Researcher: The target is a response regulatory domain-containing protein from unclassified Nitrospirota: MLVAEDSLTGLKLIEKALADAGYETVTATDGEEADRKIRTEPLDAAIIDIVMPKKNGYQVCRELRKDPNYQYLPIIFISSKNEASDRIWGLRQGANEYLVKPFQMTDLVNTLRKYIPIS

The starting design is a 94-residue minibinder: SIKLSKKDKKIIEAIADQALKDVISIVKELDGKITKKALSSLITSVIMTYAGDEGFSQDPFYGYDEDNEEQYLYYKAFKKVQKEIFKETSKLLN

Backbone model:
Amino acid sequence: MLVAEDSLTGLKLIEKALADAGYETVTATDGEEADRKIRTEPLDAAIIDIVMPKKNGYQVCRELRKDPNYQYLPIIFISSKNEASDRIWGLRQGANEYLVKPFQMTDLVNTLRKYIPIS
Amino acid sequence: SIKLSKKDKKIIEAIADQALKDVISIVKELDGKITKKALSSLITSVIMTYAGDEGFSQDPFYGYDEDNEEQYLYYKAFKKVQKEIFKETSKLLN
Repeated sequence: MLVAEDSLTGLKLIEKALADAGYETVTATDGEEADRKIRTEPLDAAIIDIVMPKKNGYQVCRELRKDPNYQYLPIIFISSKNEASDRIWGLRQGANEYLVKPFQMTDLVNTLRKYIPIS
Repeated sequence: SIKLSKKDKKIIEAIADQALKDVISIVKELDGKITKKALSSLITSVIMTYAGDEGFSQDPFYGYDEDNEEQYLYYKAFKKVQKEIFKETSKLLN
């Protein structure tokens, strides 16, 4: 799966938690890198920070949902934006889930298990 | 000096119309229970989302260069849209 996060510390923590849960990850540190890797790598899901350089998570999600090949790709937003309005707008962009930072890594893994079984 | 093209003006007006509808819808879904700060942030997020669809810069509000007249024109146009939507939708707050 892809993890798009502009904080290297946050990225390493998420990467480790996903690896411990048995997931393979591809990482990106900005929205353009995320968009490119989602479209070129064989991914089962994407975890996307809303606030990123170059292209924000809303825009990445919207562009993916316009492409028939990515209409059903599971997308989980992560964000420090904790207002109910932020969640509503995020889900309207086509994301499946919205997790507010800080979140427990077990919550992230449990959320992913709704969409991707580990084999 | 340059001016916004008729095409750009039409696109920006379409963005404004759609953004207003979405912001009203969200404020109503929240029964007007949204702070002015959160409303302003929401409006900016909605505008930037639709502006990105049309190929405008991600940062029309923050990253304009004074020497880039086109970027400055976009900044002013989107800033005006943001202010107009805020004025209209702040009437719906509780």

Where do they meet?

Modeller: The binder's first helix lays Ile26 and Leu30 against target Ser85 and Ile88, while its Glu29 pairs with target Arg92. Target Trp89 is surrounded by binder Asp22 and Ile26 and, from the second helix, Leu42, Val46, Thr49 and Tyr50. Further along, binder Asp53 forms salt bridges with target Arg62 and Lys66.

Structures and outcomes are computed rather than measured, with each edit's effect inferred from the predicted interface. Each step is compared with the template, meaning the best design so far.

Researcher: Imagine a binder that differs from the starting template only by A38N. How would its affinity compare?

Modeller: Its predicted affinity is lower, so Ala38 stays. In the second helix, this alanine rests against target Glu83. Asparagine keeps that contact and adds a hydrogen bond, but binder Leu42 loses touch with target Trp89. The new bond may not repay the lost packing.

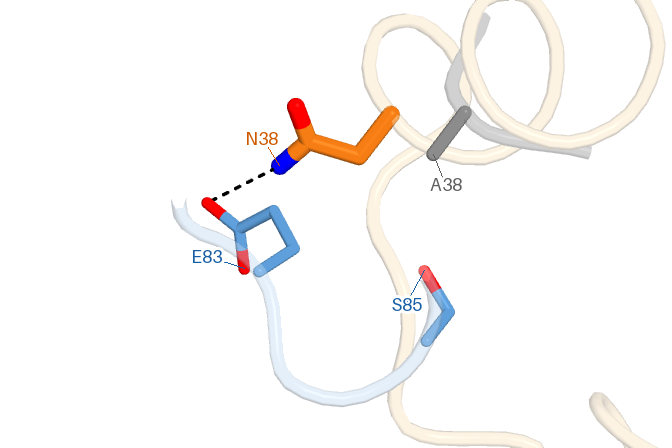
A38N beside target Glu83 and Ser85, with the old side chain gray, the new one orange and target residues blue. Throughout, dashed lines are the polar contacts of just the one model drawn; the text counts only contacts that most of the models share.

Researcher: Is Q58Y a gain-of-affinity edit?

Modeller: No, predicted affinity is about unchanged, and the template stands. Binder Gln58, in a loop, lies against target Lys55, whereas tyrosine finds no lasting partner. Elsewhere, binder Ser41, Phe61 and Tyr62 gain contacts with target Lys81, Val51 and Asp6 respectively, without a net benefit.

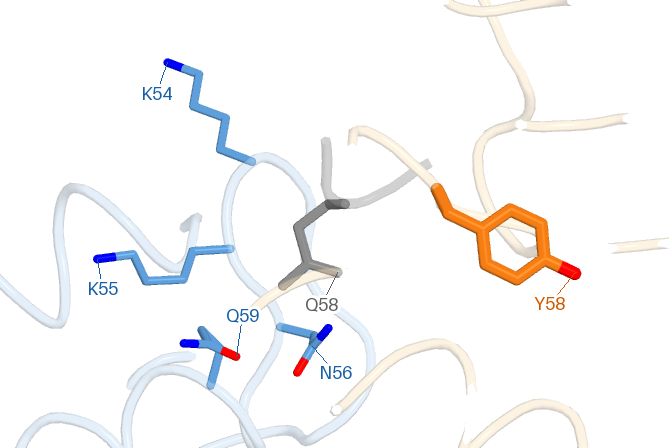
Q58Y with target Lys54, Lys55, Asn56 and Gln59.

Researcher: If we introduce S41N, should we expect the binder to improve?

Modeller: No, expect no meaningful change. Ser41, in the second helix, only grazes target Lys81, and asparagine makes no stable contact. Binder Ser45 also loses its hydrogen bond to that lysine, apparently at little cost. Serine stays.

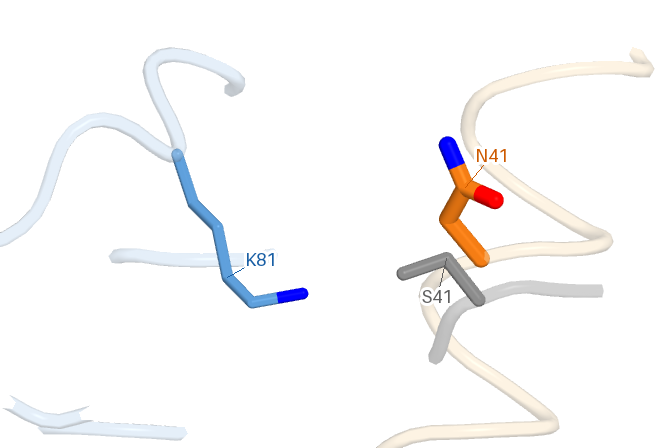
S41N with target Lys81.

Researcher: What's the binding outcome of G52L?

Modeller: A predicted improvement, and this becomes the template. Gly52, in the second helix, hydrogen bonds through its backbone to target Gln59; leucine packs against that residue instead. Binder Gln58 gains a hydrogen bond to the backbone of target Met52, while binder Ser45 leaves target Tyr58. Leucine offers more nonpolar surface and favors a helix more than glycine does, and either could contribute.

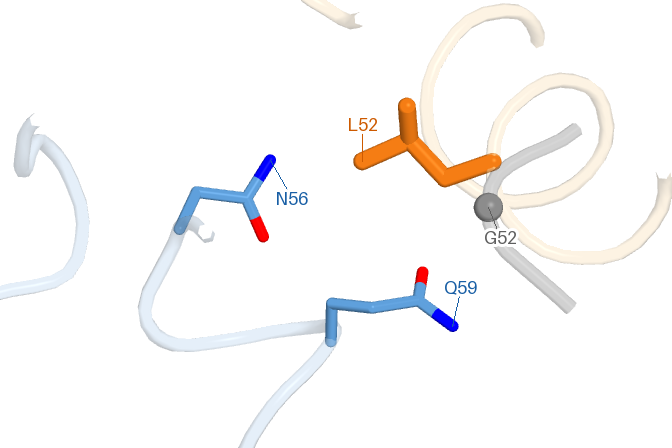
G52L with target Asn56 and Gln59.

Researcher: On this new template, is S41N a gain or a loss, in your view?

Modeller: Seemingly neither; the prediction is a wash, so the edit is dropped. Binder Ser41 brushes target Lys81 and Asp86, while asparagine settles on nothing. Hydrogen bonds from binder Asp53 to target Gln59, and from binder Gln58 to the target backbone, disappear too, suggesting they count for little.

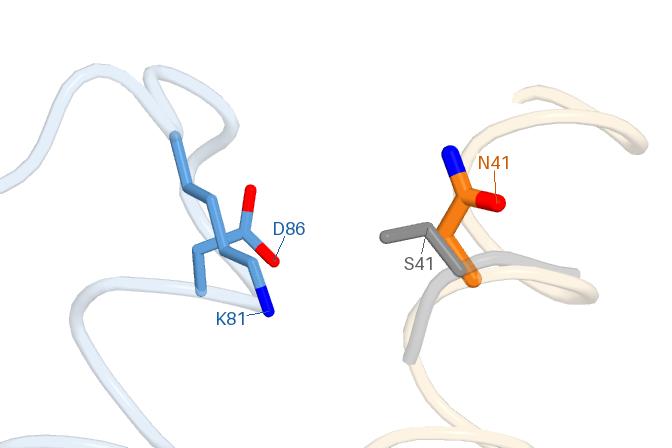
S41N with target Lys81 and Asp86.

Researcher: I need a binder at least as good as the template. Does Y62Q clear that bar?

Modeller: Yes, it is predicted to match the template, though it doesn't replace it. Binder Tyr62, in the loop, skims target Val51 and Asn56, and glutamine has no consistent contact. Binder Gln58 again loses its bonds to the target backbone. The ring seems to contribute little in this template.

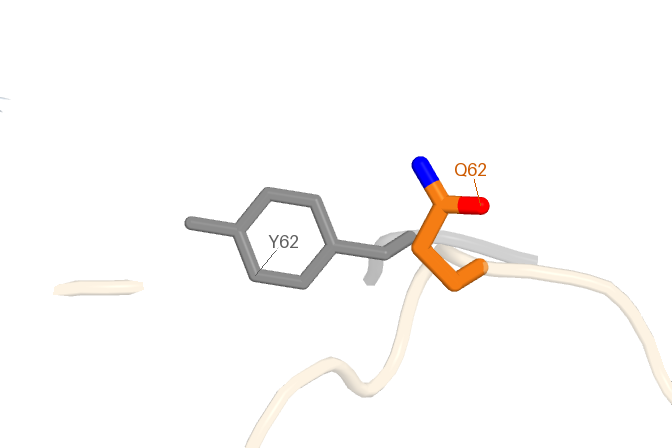
Y62Q, with the old binder laid onto the new pose and no target residue close enough to draw.

Researcher: Suppose the only difference is Q58L. How would affinity compare?

Modeller: It is predicted to be comparable, and the template is kept. Binder Gln58 hydrogen bonds to the backbone of target Met52 and Asn56. Leucine's side chain cannot do that and finds no substitute contact. Such bonds compete with water, which may be why they are dispensable.

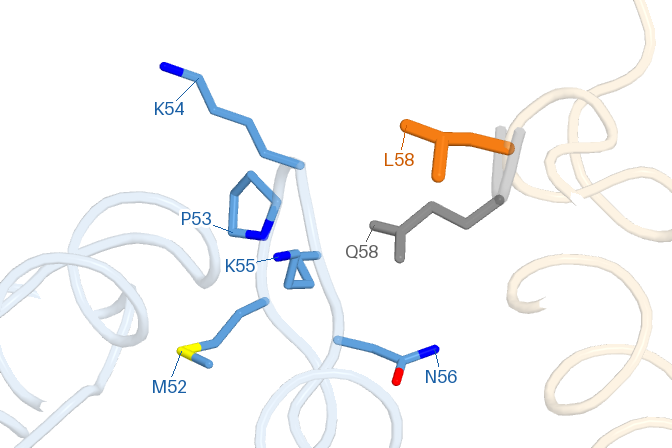
Q58L with target Met52, Pro53, Lys54, Lys55 and Asn56.

Researcher: Does L30E gain affinity?

Modeller: No, it sharply reduces predicted affinity, so Leu30 stays. This first-helix leucine covers target Ser85 and Ile88. With glutamate, the binder cannot be placed reliably, so its new contacts are unknown. A likely cause is the cost of pulling a charged group out of water to face a nonpolar isoleucine.

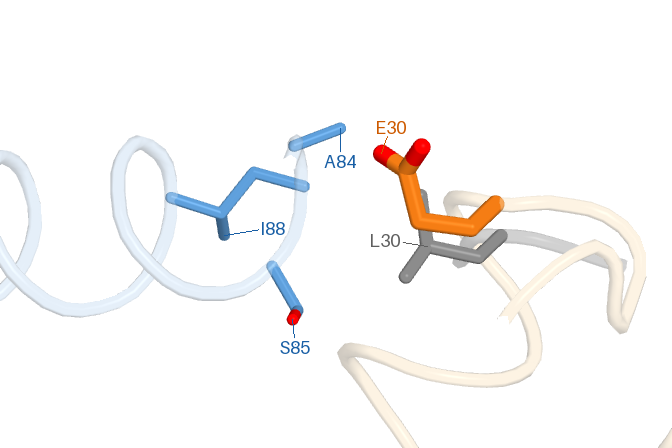
L30E with target Ala84, Ser85 and Ile88.

Researcher: If we introduce Q58Y with Leu52 now present, should we expect an improvement?

Modeller: Yes, improvement is expected, and the template now carries both edits. Binder Tyr58 gives up glutamine's bonds to the backbone of target Met52 and Asn56 and has no persistent target contact itself. Elsewhere, binder Met48 gains packing against the target's own Tyr58, binder Phe61 reaches target Ile50, and binder Ser41 takes over from Ser45 in bonding to target Lys81. Binder Asp53 loses its hydrogen bond to target Gln59.

The benefit therefore looks indirect. Since the same edit was neutral with Gly52, it appears to depend on Leu52.

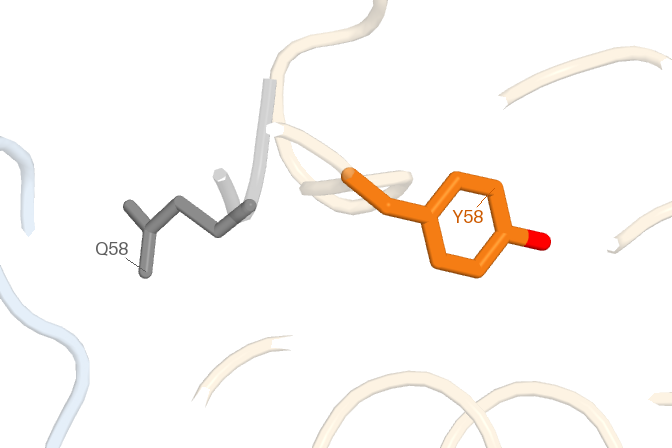
Q58Y, with the old binder laid onto the new pose and no target residue near enough to show.

Researcher: What does I26Y do to binding?

Modeller: It brings a large predicted reduction, and Ile26 is retained. From the first helix, isoleucine fits among target Ser85, Ile88, Trp89 and Arg92. The tyrosine variant has no dependable pose to inspect, but its long, rigid ring is plausibly too bulky for this enclosed spot.

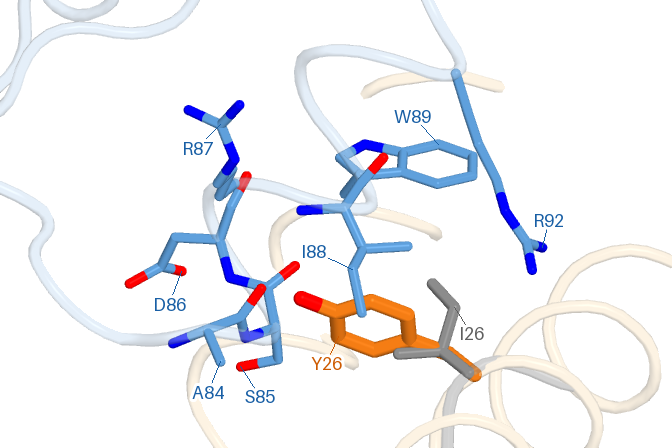
I26Y, laid onto the earlier design's pose, with target residues including Ser85, Ile88, Trp89 and Arg92.

Researcher: Would you call E29R a gain or a loss?

Modeller: A heavy loss, by the prediction, so Glu29 stays. Both side chains reach from the first helix to target Ile88, but arginine replaces the salt bridge to target Arg92 with two neighboring positive charges. That repulsion is the probable cause, and binder Ser41, Met48 and Phe61 lose contacts as well. New salt bridges from binder Asp22 to target Arg92 and binder Asp53 to target Lys66 don't compensate.

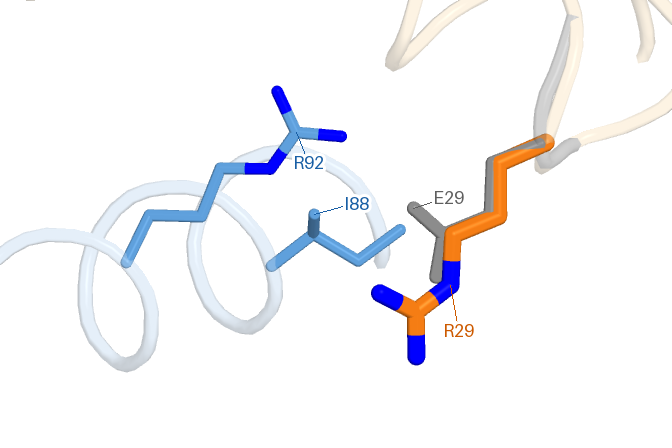
E29R with target Ile88 and Arg92.

Researcher: Is Y50D at least as good as the template?

Modeller: No, it is predicted to fall far short and is set aside. Tyr50, in the second helix, leans on target Trp89. Aspartate trades that for a salt bridge with target Arg62, and binder Asp53 gains one with target Lys66, while binder Met48 and Phe61 lose packing. Extra charge pairs seem a poor exchange for aromatic and nonpolar contact here.

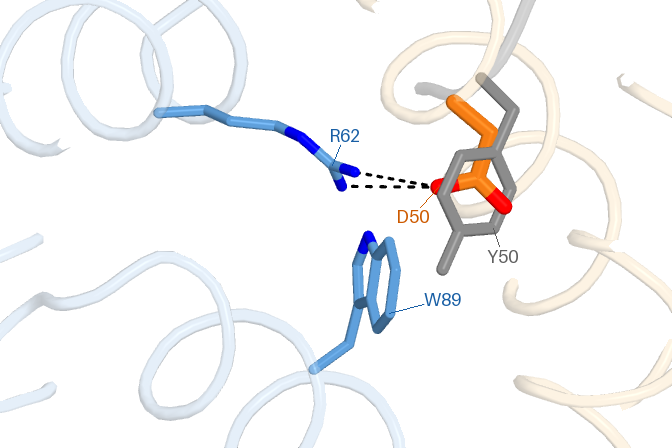
Y50D with target Arg62 and Trp89.

Researcher: Picture the template with only D53G changed. How would its affinity compare?

Modeller: Its modelled affinity is much lower, so Asp53 remains. This second-helix aspartate forms a salt bridge with target Arg62, whereas glycine hardly reaches target Gln59. Binder Tyr50 replaces Thr49 against that arginine, and binder Met48 and Phe61 lose contacts. Both the missing charge and a more flexible helix could be responsible.

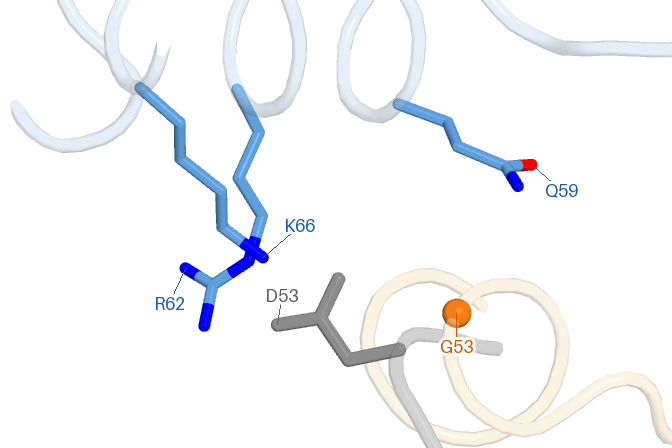
D53G with target Gln59, Arg62 and Lys66.

Researcher: Is I26T an affinity-raising edit?

Modeller: No, predicted affinity drops steeply, and the template is unchanged. Threonine keeps isoleucine's contacts with target Ser85 and Ile88, but hydrogen bonds to Arg92 instead of packing against it, and loses Trp89. Together with the tyrosine step, this suggests the position needs both the size and the nonpolar character of isoleucine.

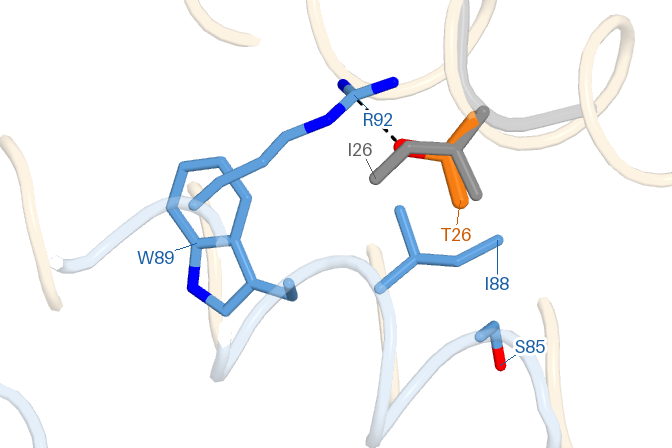
I26T with target Ser85, Ile88, Trp89 and Arg92.

Researcher: Should we expect D53E to improve the binder?

Modeller: No, expect much the same binding, so aspartate stays. The longer glutamate preserves the salt bridge with target Arg62 and adds one with Lys66. Set beside the glycine result, this suggests that an acidic side chain matters, while a second partner adds little.

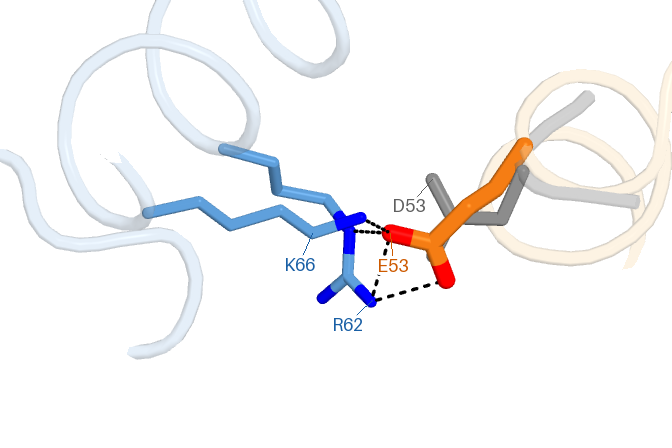
D53E with target Arg62 and Lys66.

Researcher: What's the outcome of N68D?

Modeller: No meaningful shift in predicted binding, and the edit isn't carried forward. Binder Asn68 sits in a loop without a regular target partner, and the same holds for aspartate, so the added charge probably has little to act on.

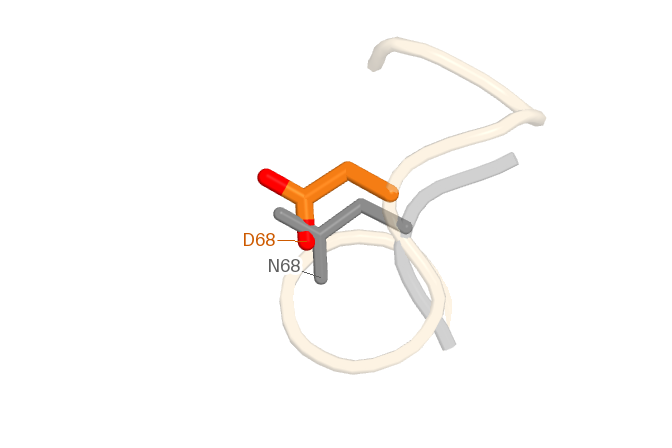
N68D, with no target residue close enough to draw.

Researcher: Do you see V46L as a gain or a loss?

Modeller: A large predicted loss, so Val46 is kept. From the second helix, both valine and leucine touch target Trp89, and the contacts don't explain the difference. One possibility is that the longer leucine fits poorly among the binder residues crowded around that ring.

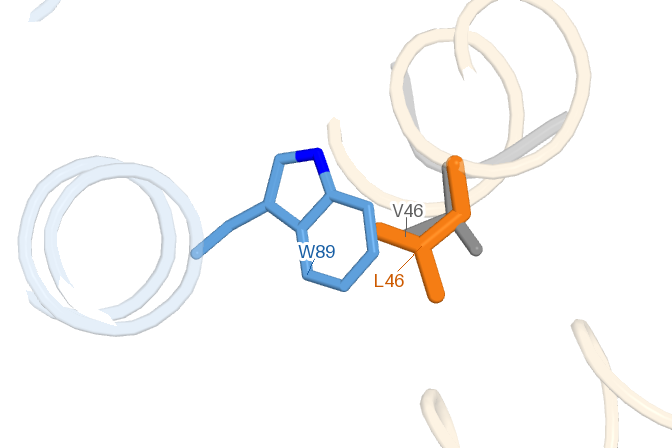
V46L with target Trp89.

Researcher: Does M48L at least match the template?

Modeller: No, it falls short in the prediction, and Met48 stays. This second-helix methionine lies against target Tyr58, while leucine only brushes target Asn56. Binder Phe61 also comes away from target Ile50, Val51 and Asn56. Methionine's flexible, unbranched chain may reach the ring in a way that lets the loop settle too.

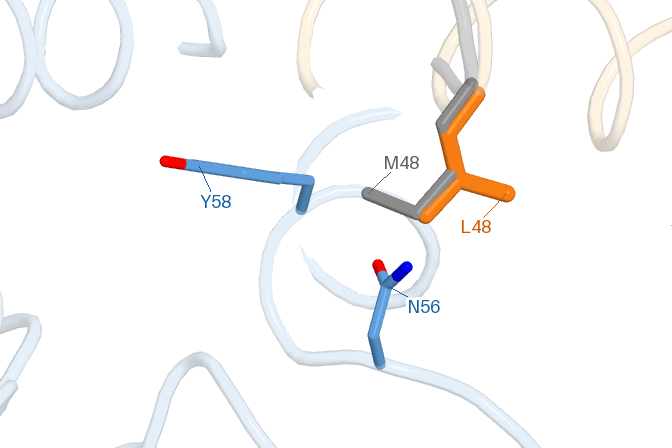
M48L with target Asn56 and Tyr58.

Researcher: Which design comes out best overall?

Modeller: The one carrying G52L and Q58Y, which has a confidently modelled interface and is predicted to bind far better than the start: SIKLSKKDKKIIEAIADQALKDVISIVKELDGKITKKALSSLITSVIMTYALDEGFSYDPFYGYDEDNEEQYLYYKAFKKVQKEIFKETSKLLN

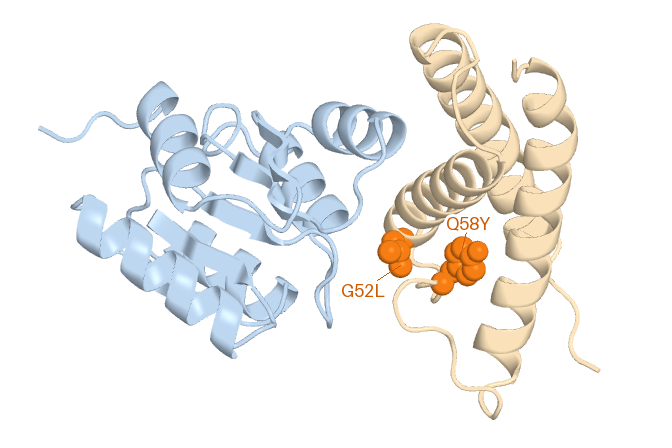
The whole final complex, with the target pale blue, the binder pale orange and the side chains changed by G52L and Q58Y as orange spheres.

Researcher: What does this target want from a binder?

Modeller: The predictions favor closely fitted packing around target Ile88 and Trp89, supplied by binder Ile26, Leu30, Val46 and the aromatic Tyr50. They favor acidic side chains on either side: binder Glu29 for target Arg92, and aspartate or glutamate at binder position 53 for target Arg62.

Beyond that core, they favor binder Met48 against target Tyr58 and binder Leu52 against target Gln59. With that leucine present, tyrosine is preferred at binder position 58, in a loop whose Phe61 and Tyr62 cover target Ile50 through Pro53. The edits tried at binder positions 41, 62 and 68 make little predicted difference.

The predictions argue against putting charge into the packed core, facing target Arg92 with a positive residue, or replacing binder Asp53 with glycine. They also disfavor asparagine at binder position 38 and the changes of size or shape tried at 26, 46 and 48, even conservative ones. Where a new hydrogen bond or salt bridge comes with lost packing on target Trp89, predicted binding is weaker.